Biochemist: The target is a DUF6916 family protein from Paenibacillus barengoltzii: MSKQWGYTTAREWIGDSVLVHPEGEEALSLRLVKVIDKGAAGPYEQFSLLFSGAVDRFLRQGLYRVEHPSVGSALWMLVPVGQDEDGYVYEAAFSISKTAESSKREEKRV

The starting minibinder is: MKIYNISIEFVEEKEFDGETYLLYVVKADIEDDGKRYRRSIWLLFTKDGELVNYYIVDEELNLN

The two are predicted to dock like this:
Amino acid sequence: MSKQWGYTTAREWIGDSVLVHPEGEEALSLRLVKVIDKGAAGPYEQFSLLFSGAVDRFLRQGLYRVEHPSVGSALWMLVPVGQDEDGYVYEAAFSISKTAESSKREEKRV
Amino acid sequence: MKIYNISIEFVEEKEFDGETYLLYVVKADIEDDGKRYRRSIWLLFTKDGELVNYYIVDEELNLN
């Protein structure tokens, strides 16, 4: 089950790692290196997380199961956007409703 | 600014943790200030229609 979080909480994770579970492959640790504020779009806050991975493992753009104590288990789109000295760099971009997110959104909200 | 060649494609459905997610991509060509680029907007929704996350990719196009 995913935990509620957002831009402010994610900034506290810089330097921490998330564990990514690609299908049919060993888990890969990605280190959060930057949080990019993209501003607000109406009631939505928008931001990106940049992760540094490994030099010898490449994740193509796609949906991946990720785990982190503050996030829980979640499904994220990761996009390779570059490379640094520690490996490939990936971006996950989010657009989260500030009002609805703080109200503990659930799977049956219709 | 000119926007053309707009398309919306359903990419895949994925089950995760008892939840169903739907991935879409919206593509458009943009011509602005003498530059042409293709914008792809990847959108991940819950089955209930709530946006989980997104990604915007721009690919520069040569003017021909």
């Amino acid at each position: 089950m995913s935990k509620q979080w957002g831009y402010t909480t994610a900034r506290e994770w810089i330097g921490d790692s998330v564990l990514v579970h690609p299908e049919g492959e060993e888990a890969l640790s990605l280190r959060l290196v930057k949080v990019i504020d993209k501003g607000a779009a109406g009631p939505y806050e928008q931001f990106s997380l940049l992760f540094s991975g490994a030099v010898d493992r490449f994740l193509r753009q796609g949906l991946y199961r990720v785990e982190h104590p503050s996030v829980g288990s979640a499904l994220w789109m990761l996009v390779p956007v570059g490379q640094d000295e520690d490996g490939y760099v990936y971006e996950a971009a989010f657009s989260i409703s500030k009002t609805a997110e703080s109200s503990k959104r659930e799977e049956k909200r219709v | 600014m000119k926007i053309y060649n707009i398309s919306i494609e359903f990419v895949e459905e994925k089950e995760f943790d008892g939840e169903t997610y739907l991935l879409y991509v919206v593509k458009a060509d943009i011509e602005d200030d003498g530059k042409r680029y293709r914008r792809s907007i990847w959108l991940l929704f819950t089955k209930d229609g709530e946006l989980v996350n997104y990604y915007i990719v721009d690919e520069e196009l040569n003017l021909n």

Structural biologist: All structures and outcomes here come from a prediction model rather than measurement, so real binding may differ.

Biochemist: What does E19R/N53V do to the binder?

Structural biologist: Predicted binding is weaker. These substitutions reverse a charge on strand 3 and remove an amide on strand 5. Neither design docks reliably, so contacts offer no explanation.

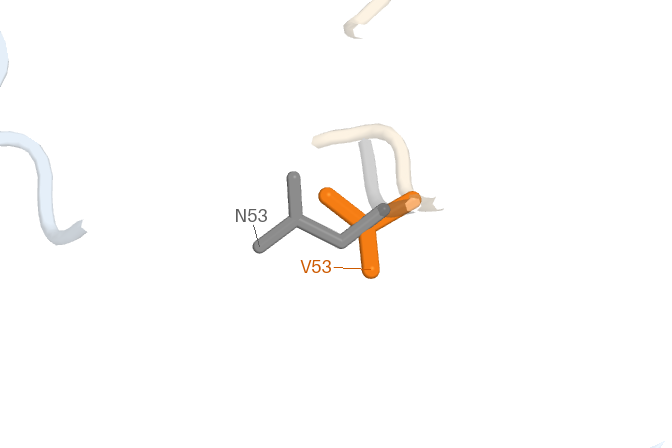
N53V, with the old binder overlaid on the new pose (old side chain gray, new orange); target residues, blue in close-ups, are too distant to appear. Here and below, any dashes link polar atoms that lie close in one sampled model; the text follows the consensus of the predictions, so the two can differ.

Biochemist: And L23M/D48E?

Structural biologist: It is inferior by the score. Both are conservative changes, on strand 3 and in a loop, and the binder's placement stays uncertain.

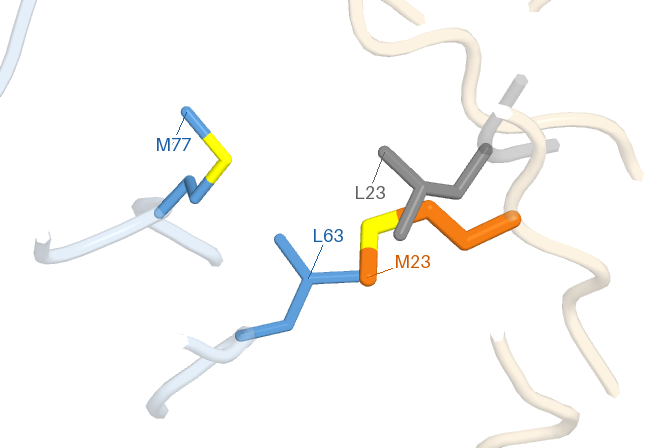
L23M, with target Leu63 and Met77.

Biochemist: What about E50K/Y54L?

Structural biologist: The modelled interaction is essentially unchanged, so the starting design remains the parent. The binder's loop residue Lys50 finds no lasting partner, and its Leu54, on strand 5, only grazes target Ser95.

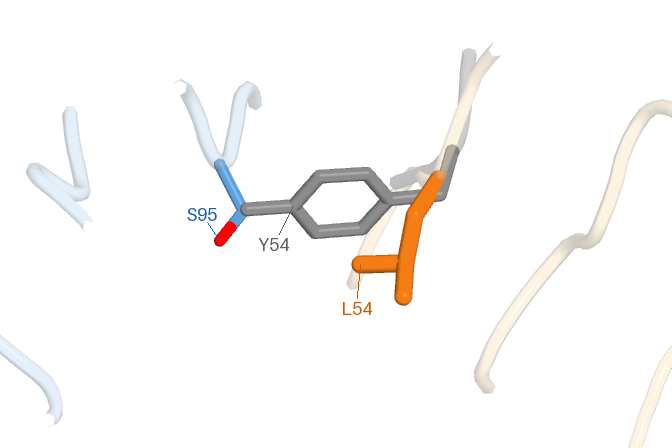
Y54L near target Ser95, with the old binder overlaid on the new pose.

Biochemist: How does L44Y/Y55H fare?

Structural biologist: The pair is computed to be unfavorable. It puts a bulkier side chain on strand 4 and a smaller ring on strand 5, but yields no dependable pose to interpret.

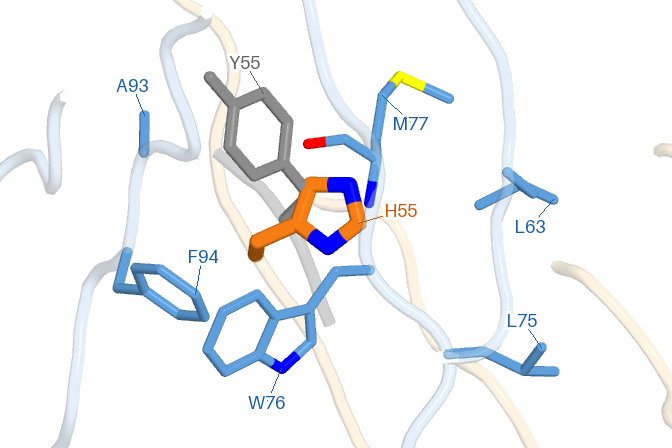
Y55H, with target residues including Leu75, Trp76, Met77 and Phe94.

Biochemist: What comes of K14D/Y21W?

Structural biologist: The modelled interaction gets weaker. Strand 2 trades a positive charge for a negative one and strand 3 gains a larger ring. With docking unresolved, I can't blame either.

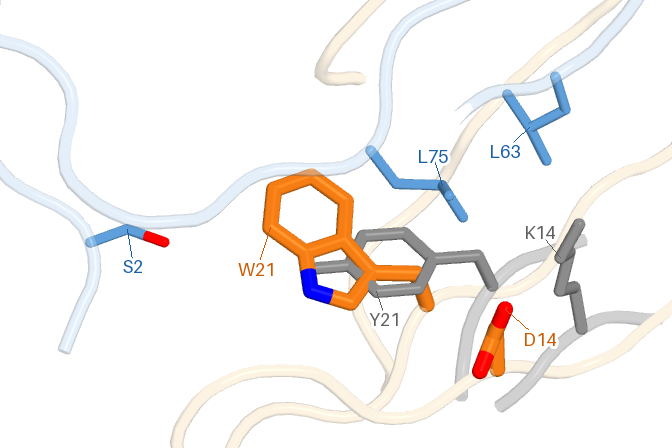
K14D/Y21W, with target Ser2, Leu63 and Leu75.

Biochemist: And D48R/E50W?

Structural biologist: It is about level with the parent by the score. Replacing two acidic loop residues still leaves the binder without a well-defined site.

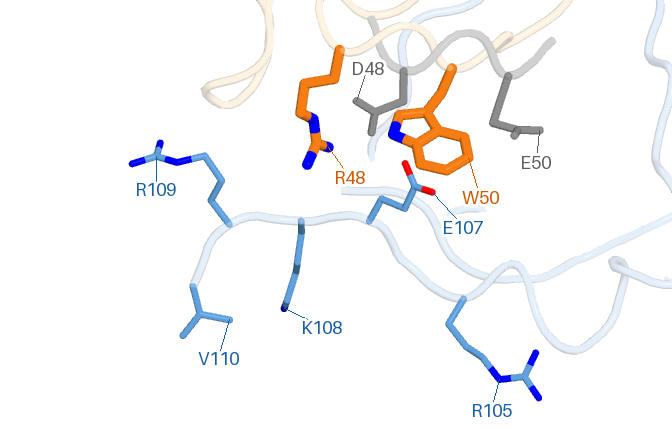
D48R/E50W, with target Arg105 and Glu107 through Val110.

Biochemist: What about Y21F alone?

Structural biologist: Predicted binding hardly changes. The ring loses only its hydroxyl, and the pose remains uncertain, so we keep the starting design.

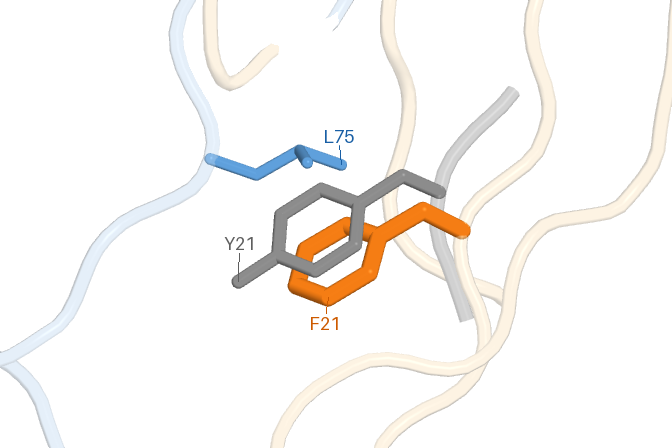
Y21F, with target Leu75.

Biochemist: What happens with K14R/N53Q?

Structural biologist: Predicted binding is stronger, and this becomes the parent. There is now a credible pose. The binder's Arg14, on strand 2, rests against target Leu63 and Leu75. Its Gln53, on strand 5, lies against target Trp76, Met77 and Phe94 and hydrogen-bonds to the backbone of Met77 and Ala93. Glutamine is one methylene longer than asparagine, which may bring the amide within reach, though this round can't separate the two substitutions.

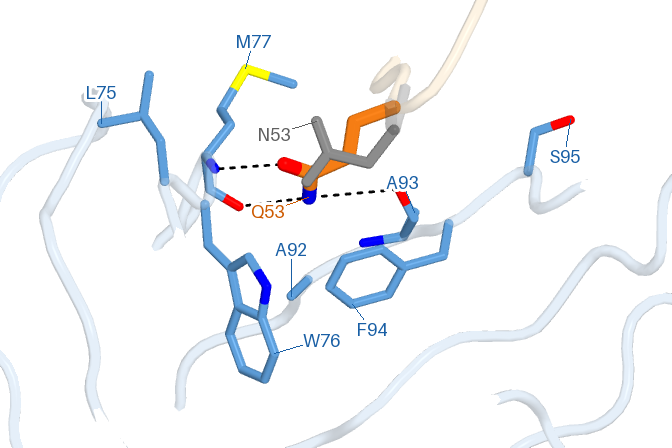
N53Q, with target Leu75 through Met77 and Ala92 through Ser95.

Biochemist: On that parent, what does R14Y/L44Y do?

Structural biologist: It is inferior by the score, and the pose becomes unreliable again. In the parent, binder Arg14 and Leu44 both touch target Leu63. Rigid aromatic rings may fit poorly around that leucine, but either substitution could be responsible.

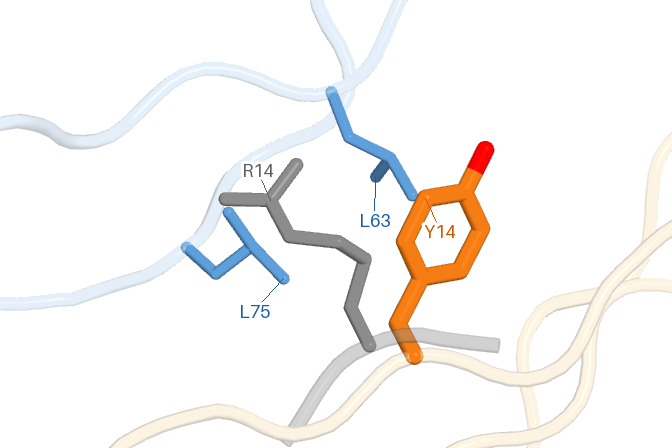
R14Y, with target Leu63 and Leu75.

Biochemist: And Q53S/Y55G?

Structural biologist: The modelled interaction gets much stronger, giving us a new parent. Binder Ser53 keeps a hydrogen bond to the target's Met77 backbone but loses glutamine's other contacts. Binder Tyr55 had touched target Val79 and Glu91, hydrogen-bonding to the latter, whereas Gly55 just brushes Met77 and Val79.

Elsewhere, binder Tyr54 now settles against target Ala93 and forms a backbone-to-backbone hydrogen bond with it. Binder Leu44 gains contact with target Leu75, while binder Glu12 leaves target Leu63. My inference is that removing the ring at 55 lets strand 5 sit better against the target's strand.

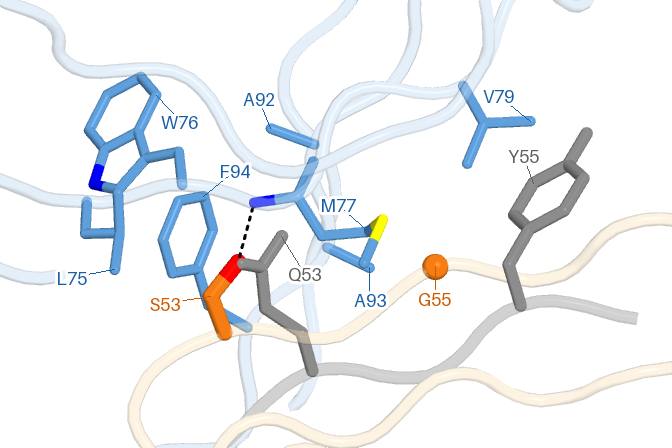
Q53S/Y55G, with target residues including Met77, Val79 and Ala93.

Biochemist: What if glutamine returns, with S53Q?

Structural biologist: That is computed to be highly favorable, and it is carried forward. Where serine bonded only to the target's Met77 backbone, Gln53 bonds to the backbone of both Leu75 and Met77 and nestles against Trp76 and Phe94. A long side chain ending in an amide suits a site with aromatic surfaces beside available backbone groups.

Binder Glu50 and the Leu51 backbone also gain hydrogen bonds to target Tyr44, and Leu51 meets target Ser95. Some packing is lost: binder Leu44, Tyr54 and Val57 leave target Leu75, Phe94 and Val79, respectively.

Biochemist: Does that tell us anything about position 55?

Structural biologist: Yes. This design differs from the K14R/N53Q parent only by Y55G, so that substitution alone makes predicted binding much stronger, despite giving up tyrosine's contacts.

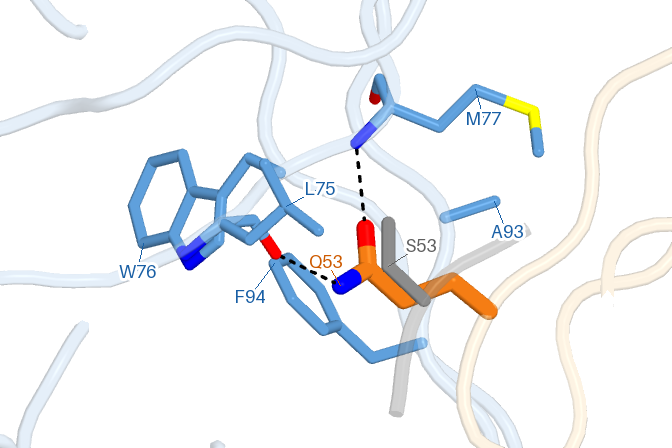
S53Q, with target Leu75, Trp76, Met77, Ala93 and Phe94.

Biochemist: How does L51A fare?

Structural biologist: Predicted binding is far weaker. The binder's Leu51 lay against target Tyr44 and Ser95, while alanine scarcely reaches Ser95. The hydrogen bonds from binder positions 50 and 51 to Tyr44 both disappear, as does binder Tyr54's packing against target Gln46. A new contact between binder Tyr21 and target Leu75 doesn't compensate. Leucine's bulk probably holds this loop where its polar groups can bond.

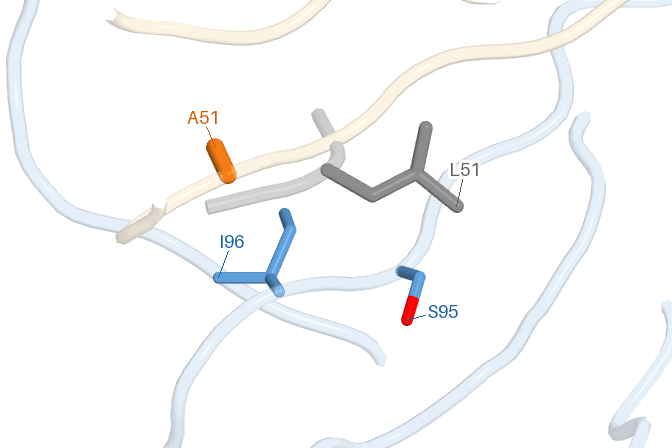
L51A, with target Ser95 and Ile96 and the old binder overlaid on the new pose.

Biochemist: What about W42Y?

Structural biologist: It is computed to be roughly neutral, so Trp42 stays. On binder strand 4, either ring lies against target Gln61 and Met77. Tyrosine lacks tryptophan's hydrogen bond to Gln61, which suggests the packing matters more than that bond.

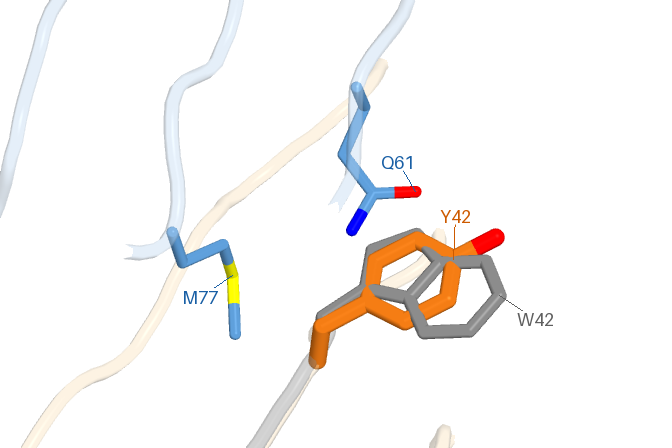
W42Y, with target Gln61 and Met77.

Biochemist: And reverting with R14K?

Structural biologist: The modelled interaction stays about the same, and the parent keeps Arg14. Lysine retains the contact with target Leu75 but not Leu63. Both side chains offer a flexible hydrocarbon stem, which may be enough here. This hints that N53Q drove the earlier gain from K14R/N53Q, although the background has since changed.

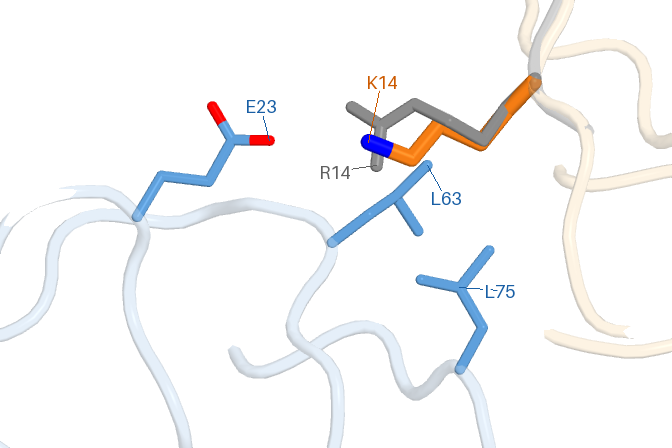
R14K, with target Glu23, Leu63 and Leu75.

Biochemist: What does L44I/V52Y do?

Structural biologist: It is far inferior by the score, and the binder shifts on the target. Its Ile44 touches target Met77, where leucine touched Leu63. Its Tyr52 keeps valine's backbone pairing with target Ser95 and adds a hydrogen bond to the Leu75 backbone.

However, binder Gln53 loses its own bond to that backbone, Arg14 leaves target Leu75, and Leu51 loses its bond to target Tyr44. Binder Leu23 and Val57 pick up target Leu63 and Val79, evidently too little in return. The new ring may compete with Gln53, though isoleucine's different branching could also cause the shift.

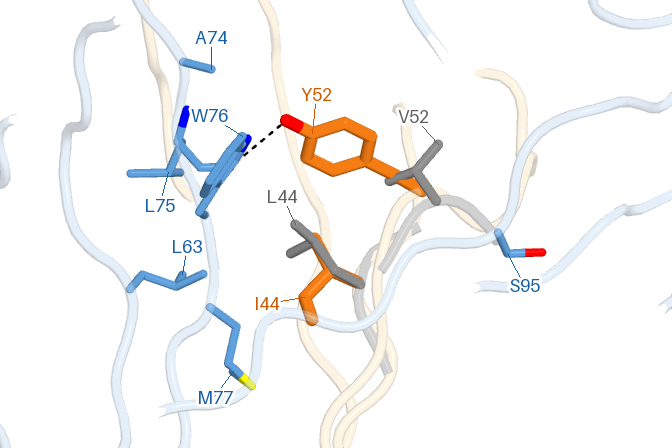
L44I/V52Y, with target residues including Leu63, Leu75, Met77 and Ser95.

Biochemist: And Y21L/L44Y?

Structural biologist: The modelled interaction gets much weaker, with no trustworthy pose left. In the parent, binder Tyr21 only skims target Leu75, while binder Leu44 sits against target Leu63. Every variant carrying Tyr44 on the binder has lost ground, so crowding is plausible, but each also carried a second substitution.

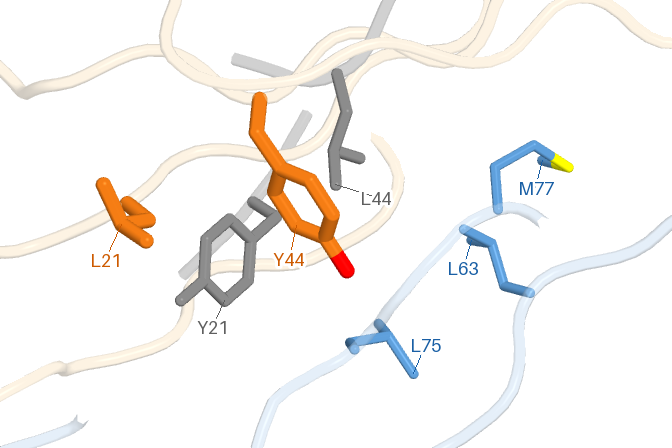
Y21L/L44Y, with target Leu63, Leu75 and Met77.

Biochemist: What happens with W42N/L51Y?

Structural biologist: The pair is computed to be strongly unfavorable, and docking becomes uncertain. Asparagine removes the binder's ring against target Gln61 and Met77, while tyrosine replaces the leucine fitted against target Tyr44 and Ser95. Too little bulk at one site or too much at the other could explain it.

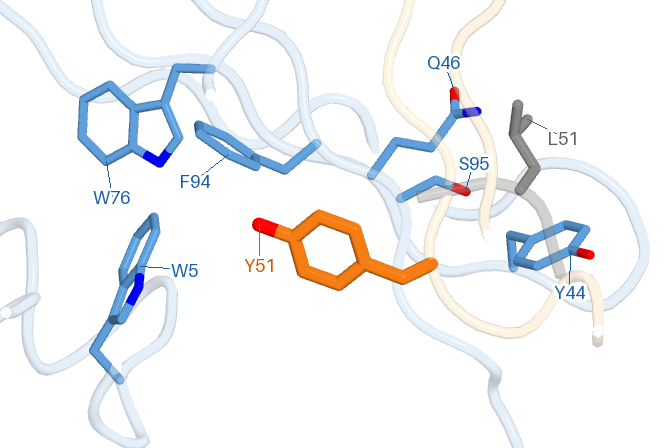
L51Y overlaid on the parent's pose, with target residues including Tyr44, Gln46, Phe94 and Ser95.

Biochemist: Which design is best overall?

Structural biologist: The one carrying K14R/N53Q/Y55G, which is far superior to the start by the score and has a confidently predicted interface: MKIYNISIEFVEEREFDGETYLLYVVKADIEDDGKRYRRSIWLLFTKDGELVQYGIVDEELNLN

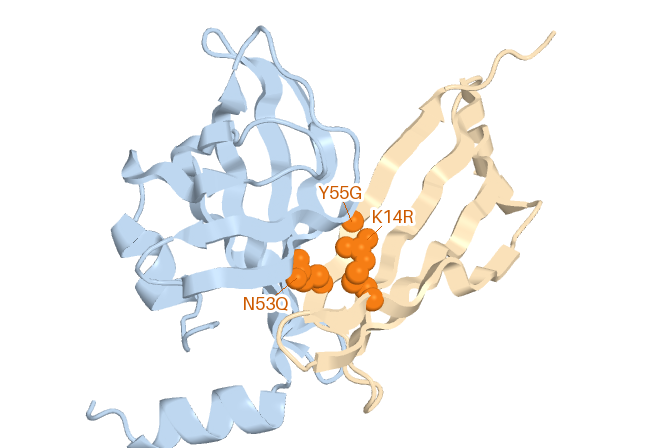
The final complex, with the target pale blue, the binder pale orange and side chains differing from the start as orange spheres.

Biochemist: So what does this target want from a binder?

Structural biologist: The predictions favor a strand that pairs with the target's backbone, here through binder Val52 to Ser95 and binder Tyr54 to Ala93. Between them, binder position 53 does best with glutamine, reaching the target's Leu75 and Met77 backbone beside Trp76 and Phe94. At binder position 55, glycine is strongly preferred to tyrosine. Leucine at 51 appears to secure the binder's loop against target Tyr44.

On the neighboring binder strands, the predictions accept tryptophan or tyrosine at 42, against target Gln61 and Met77, and arginine or lysine at 14, against target Leu75. They support keeping Leu44 against target Leu63. Binder Phe16 also covers target Arg65 and Ser73 through Leu75, but was never varied.

They argue against shrinking binder Leu51 to alanine or Gln53 to serine. Tyrosine at binder positions 14, 44, 51 or 52, isoleucine at 44 and asparagine at 42 also look risky, though that evidence comes only from paired substitutions.